# Reshaping an antibody interface with ribosomal protein uL24

An arginine on a strand of the target, large ribosomal subunit protein uL24 from Planctomycetota, met two acidic side chains of the starting antibody Fv. All structures and binding changes described here were computed predictions, not laboratory observations.

Target: MKIKKGDSVVIVTGDEKGPAVRKVVSVVDGGRKLVIEGVNRAFKHVRRGHPKSPQGGRLQVERPIDASNVKLHCGGCNSPVRVGYRFTDDGAKERFCKKCGAGAGVISPAKARYAKS

Starting design: VH: EVQLQESGPSLVKPSQTLSLTCSVTGDSSSSDYWSWIRKFPGNKLEYMGYISYSGGTFYHPSLKSRISITRDTSKNQYYLQLNSVTTEDTATYYCASESFDVWGAGTTVTVSS VL: DIVLTQSPATLSVTPGDSVSLSCRASQSVSDFLHWYQQKSHESPRLLIKYASTLVSGIPSRFSGSGSGTDFTLSINSVETEDFGMYFCQQLFPGPYTFGGGTKLEIK

H: and L: mark the binder's heavy and light chains, each numbered sequentially; unprefixed residues belong to the target.

## Mutant 1

The changes were H:Asp32 to Glu, L:Tyr50 to Gly and L:Pro95 to Leu. The aspartate had salt-bridged Arg22 and touched Gly38, the tyrosine had lain against Lys17 and hydrogen-bonded its backbone, and the proline had grazed Asn78.

This mutant was predicted to associate less readily than the starting design, which remained the running best. It could not be placed reliably, leaving its contacts unknown.

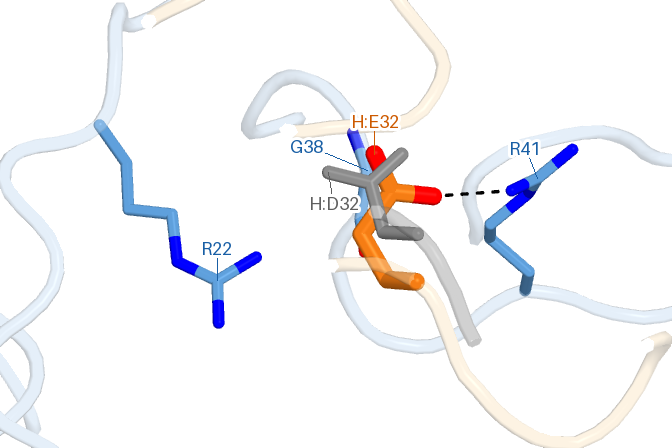
H:Asp32 to Glu near Arg22, Gly38 and Arg41, with the old side chain gray, the new orange and target residues blue. The close-ups each come from a single predicted structure, whose polar contacts are dashed; the text goes by what most predictions agree on, which may be fewer bonds.

## Mutant 2

H:Ser54 to Leu replaced a hydrogen-bond partner of Glu37, and L:Tyr50 to Arg replaced the ring against Lys17. With these changes, binding was expected to be poorer. No dependable pose emerged, but arginine might have repelled Lys17.

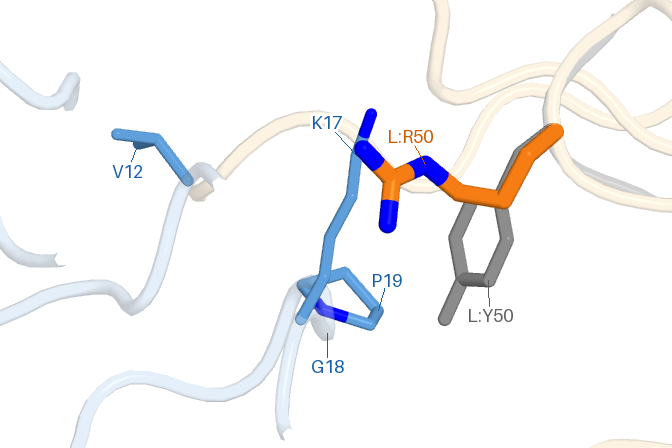
L:Tyr50 to Arg, overlaid on the earlier pose near Lys17 and Gly18.

## Mutant 3

H:Glu98 to Asp shortened Arg22's other salt-bridge partner, while L:Phe32 to Tyr altered a ring covering Lys17, Gly18 and Pro19. The sequence was predicted to bind more loosely. Its placement was uncertain; perhaps the shorter acid reached Arg22 poorly.

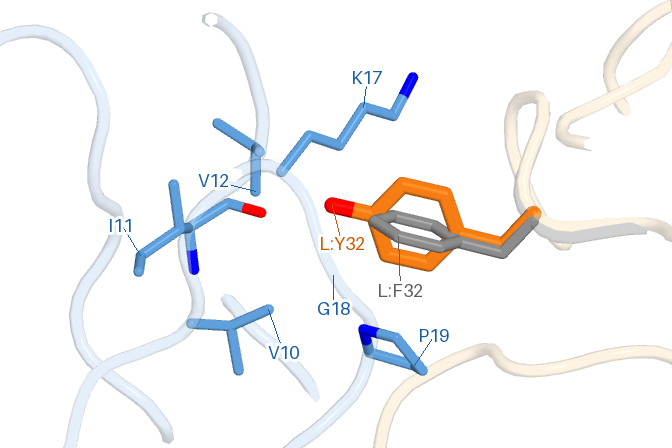
L:Phe32 to Tyr, overlaid on the earlier pose near Lys17, Gly18 and Pro19.

## Mutant 4

L:Tyr50 to Asn and L:Gly94 to Gln changed residues that had held Lys17 and brushed Asn78, respectively. Modelled association was weaker. The new contacts were unresolved, though asparagine offers less packing surface than tyrosine.

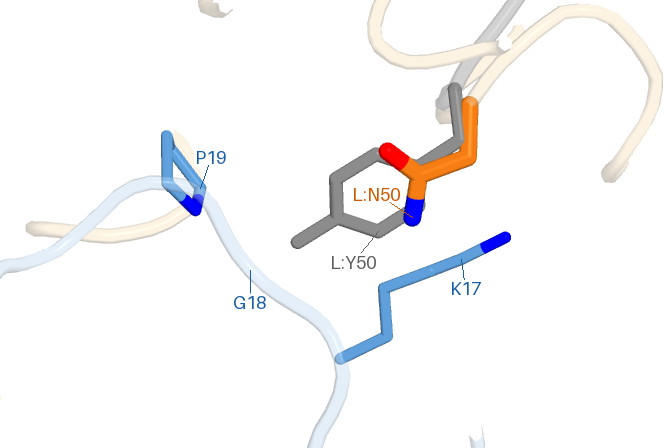
L:Tyr50 to Asn beside Lys17, Gly18 and Pro19.

## Mutant 5

H:Asp32 to Ser replaced an acid paired with Arg22, and L:Tyr96 to Asp replaced a ring resting on Pro19. Once both were made, predicted binding was poorer. Without a trustworthy pose, lost charge pairing and lost packing were both plausible causes.

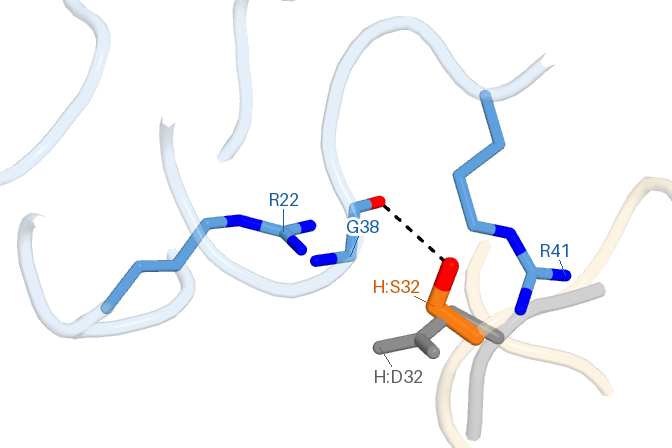
H:Asp32 to Ser beside Arg22, Gly38 and Arg41.

## Mutant 6

L:Asp31 to His changed Lys17's salt-bridge partner, and L:Leu91 to Tyr enlarged a side chain touching Pro19. This sequence was computed to bind less tightly. No clear pose resulted; removing the charge or crowding Pro19 may have been responsible.

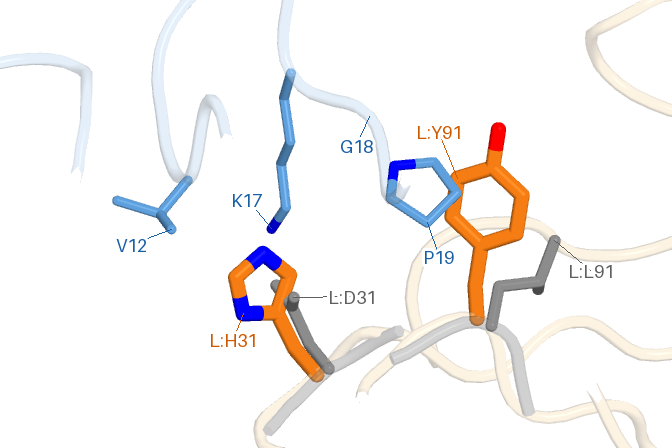
L:Leu91 to Tyr and L:Asp31 to His, overlaid on the earlier pose near Lys17 and Pro19.

## Mutant 7

H:Tyr50 to Glu changed a CDR-H2 residue with no consistent target contact. The mutant was predicted to associate less readily. It had no reliable pose, and contacts did not explain the result.

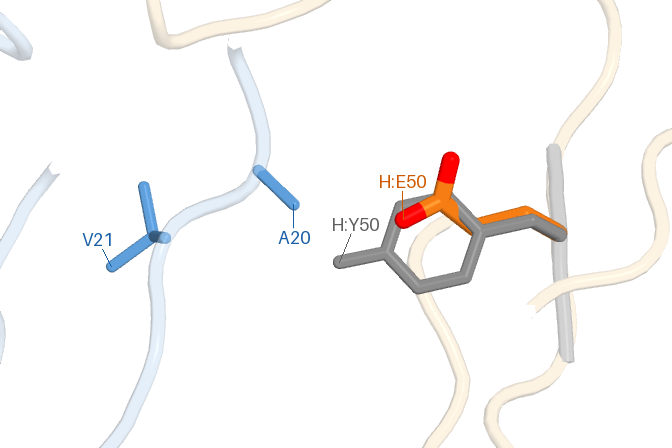
H:Tyr50 to Glu, overlaid on the earlier pose near Ala20 and Val21.

## Mutant 8

H:Tyr33 to Ala and H:Tyr53 to Phe altered rings that had leaned on Ala20 and skimmed Arg41, respectively. With this pair, poorer binding was expected. The geometry was unresolved, but alanine may have left a gap over Ala20.

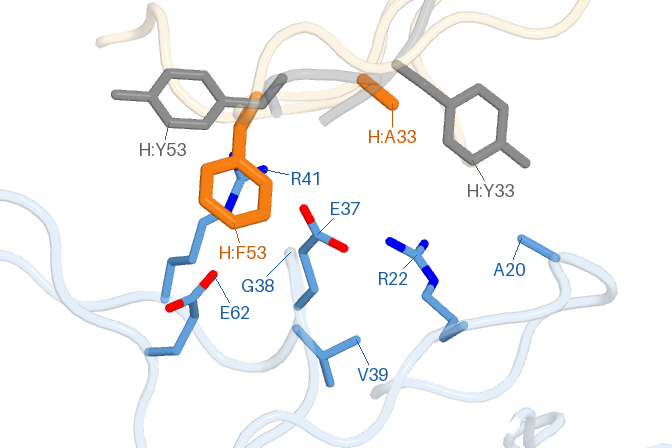
H:Tyr53 to Phe and H:Tyr33 to Ala near Ala20, Glu37 and Arg41.

## Mutant 9

H:Glu98 to Lys and L:Asp31 to Tyr replaced the acids paired with Arg22 and Lys17. The sequence bound more loosely in the prediction. Its pose was uncertain, though the loss of complementary charges offered a likely reason.

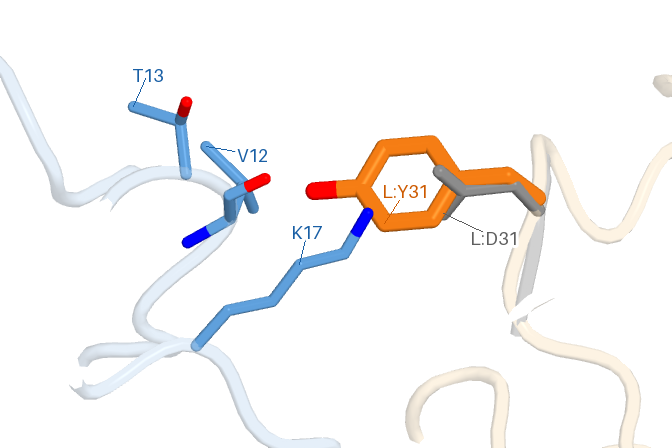
L:Asp31 to Tyr, overlaid on the earlier pose near Val12, Thr13 and Lys17.

## Mutant 10

H:Tyr33 to Phe removed a hydroxyl from the ring on Ala20. H:Ser99 to Asn and L:Ser30 to Glu changed residues lacking steady contacts. The mutant was predicted to associate far more readily and became the running best.

L:Glu30 formed a salt bridge with Lys71, H:Phe33 stayed on Ala20, and H:Asn99 grazed Lys17 and Pro19. The pose shifted, bringing H:Tyr53 onto Glu37, L:Phe92 onto Val10, and L:Phe32 off Lys17 and Pro19 onto Pro80; L:Tyr50 lost its hydrogen bond. The added charge pair plausibly helped, but no change was tested alone.

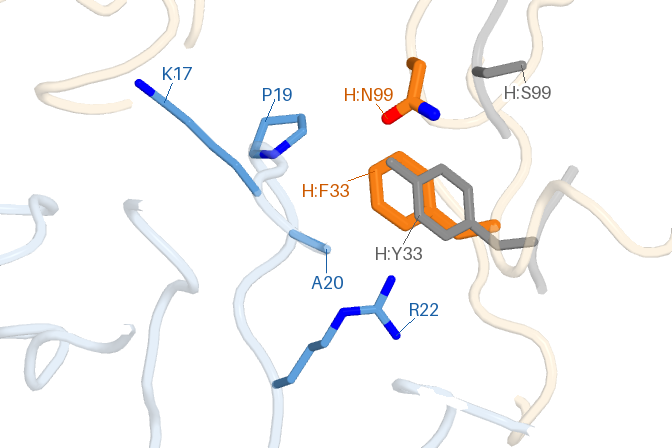
H:Tyr33 to Phe and H:Ser99 to Asn near Lys17, Pro19, Ala20 and Arg22.

## Mutant 11

L:Pro93 to Ala changed a CDR-L3 residue in faint contact with Cys77, Asn78, Ser79 and Lys99. With this change, binding was expected to be better, and it was carried forward.

The alanine settled against Ser79. H:Asp32 gained packing with Arg22, H:Phe33 with Pro19, and L:Phe32 returned from Pro80 to Lys17, while L:Phe92 left Val10 and Pro19. Releasing proline's backbone constraint may have let the loop fit better.

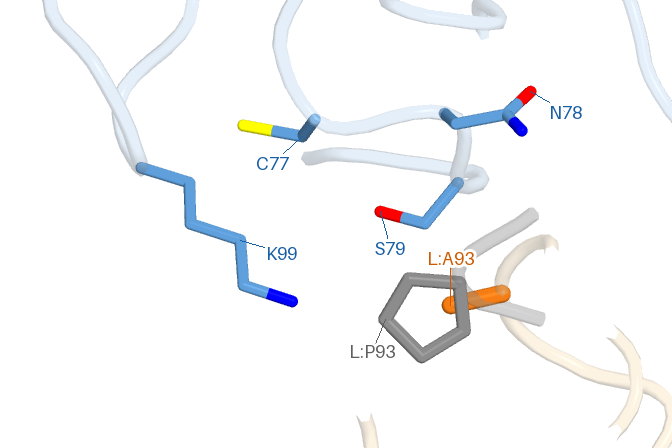
L:Pro93 to Ala beside Cys77, Asn78, Ser79 and Lys99.

## Mutant 12

H:Phe58 to Leu, L:Tyr50 to Trp and L:Leu91 to Val came together. The phenylalanine had brushed Asn78, the tyrosine had held Lys17, again with a backbone hydrogen bond, and the leucine had touched Pro19. Predicted tightness was about unchanged, so the running best stood.

L:Trp50 covered Lys17 and Gly18 without that bond, L:Val91 kept Pro19, H:Leu58 made no steady contact, and L:Ala93 left Ser79. Gains and losses may have cancelled.

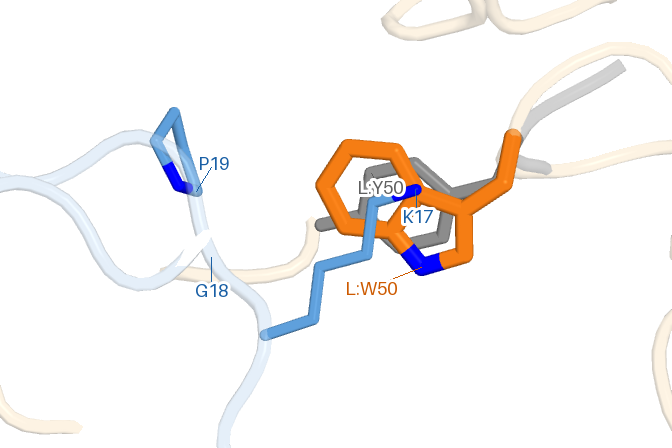
L:Tyr50 to Trp beside Lys17, Gly18 and Pro19.

## Mutant 13

H:Ser54 to Tyr enlarged a residue that by then lacked steady contacts, and L:Gly94 to Leu added a side chain where the backbone hydrogen-bonded to that of Asn78. The mutant was predicted to associate more readily and became the running best.

H:Tyr54 lay against Glu37 and hydrogen-bonded Arg41, while L:Leu94 kept the backbone bond and added packing with Asn78. H:Phe33 moved from Pro19 to Arg22; H:Asp32 lost its packing with Arg22, as did L:Ala93 with Ser79. Either larger side chain may have helped by filling unused space.

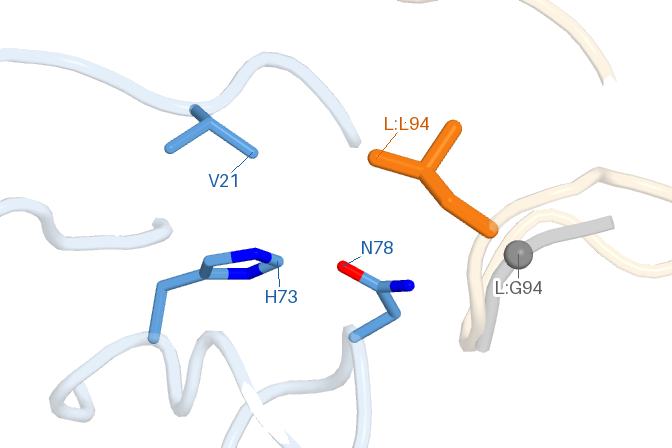
L:Gly94 to Leu beside Val21, His73 and Asn78.

## Mutant 14

The changes were L:Tyr50 to Val, L:Leu94 to Met and L:Tyr96 to Phe. The old residues had, respectively, rested on Lys17, held Asn78 and hydrogen-bonded the Pro19 backbone. With all three made, binding was expected to be far poorer.

L:Met94 preserved the Asn78 contacts and L:Phe32 gained Gly18, but L:Val50 scarcely reached Lys17, and L:Phe96 met Pro19 without a hydrogen bond. Either loss, or both, could explain the decline.

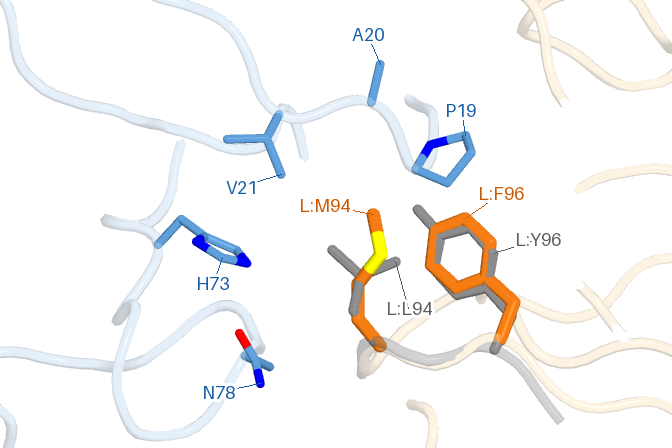
L:Leu94 to Met and L:Tyr96 to Phe near Pro19 and Asn78.

## Mutant 15

L:Tyr50 to Phe, L:Leu91 to Phe and L:Phe92 to Tyr altered side chains lying against Lys17, Pro19 and the Ser79–Pro80 pair, respectively. The sequence was predicted to bind more loosely than the running best. All that packing persisted, and L:Tyr92 added a hydrogen bond to the Pro80 backbone, so the contacts left the result unexplained.

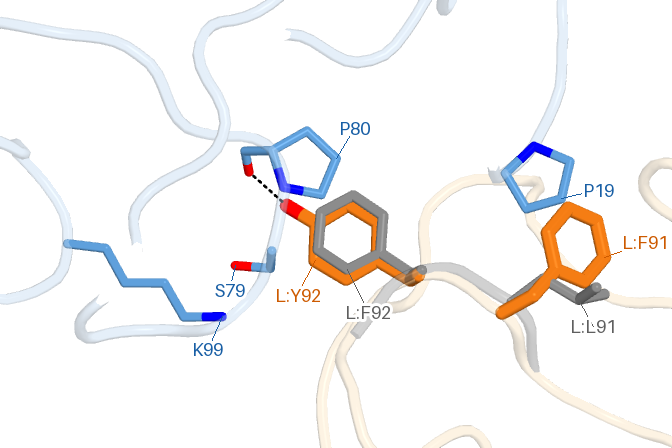
L:Phe92 to Tyr and L:Leu91 to Phe near Pro19, Ser79 and Pro80.

## What the target wanted

Mutant 13, which also carried the changes of mutants 10 and 11, was best overall, with a confidently modelled interface and far better predicted binding than the start.

Final design: VH: EVQLQESGPSLVKPSQTLSLTCSVTGDSSSSDFWSWIRKFPGNKLEYMGYISYYGGTFYHPSLKSRISITRDTSKNQYYLQLNSVTTEDTATYYCASENFDVWGAGTTVTVSS VL: DIVLTQSPATLSVTPGDSVSLSCRASQSVEDFLHWYQQKSHESPRLLIKYASTLVSGIPSRFSGSGSGTDFTLSINSVETEDFGMYFCQQLFALPYTFGGGTKLEIK

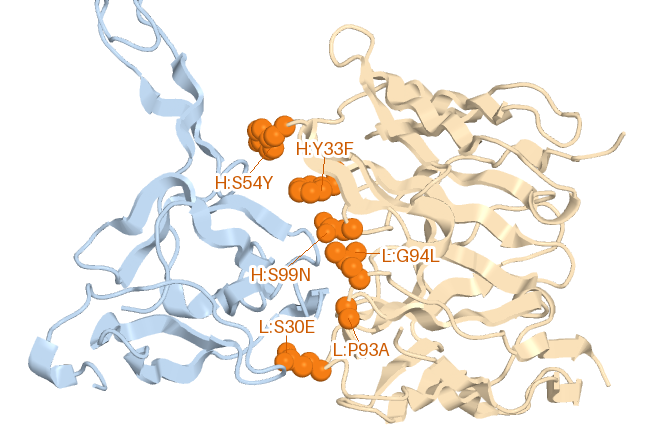
The final complex, with the target pale blue, the binder pale orange and side chains differing from the start as orange spheres.

The predictions favored acids facing the target's basic residues: H:Asp32 at Arg22 and Arg41, H:Glu98 at Arg22, L:Asp31 at Lys17 and L:Glu30 at Lys71. Around these, they favored rings, with H:Phe33 on Ala20 and Arg22, L:Phe32 and L:Tyr50 on Lys17, and L:Phe92 on Ser79 and Pro80. H:Tyr54 and L:Tyr96 supplied hydrogen bonds to Arg41 and the Pro19 backbone, while L:Leu91 and L:Leu94 provided aliphatic packing against Pro19 and Asn78.

Only L:Pro93 to Ala was isolated as a gain, so most preferences remained inferences from combined changes. With that caution, the predictions argued against removing or resizing the original acids, replacing interface rings with small or charged residues, putting glutamate in place of H:Tyr50, or exchanging L:Leu91 for an aromatic residue.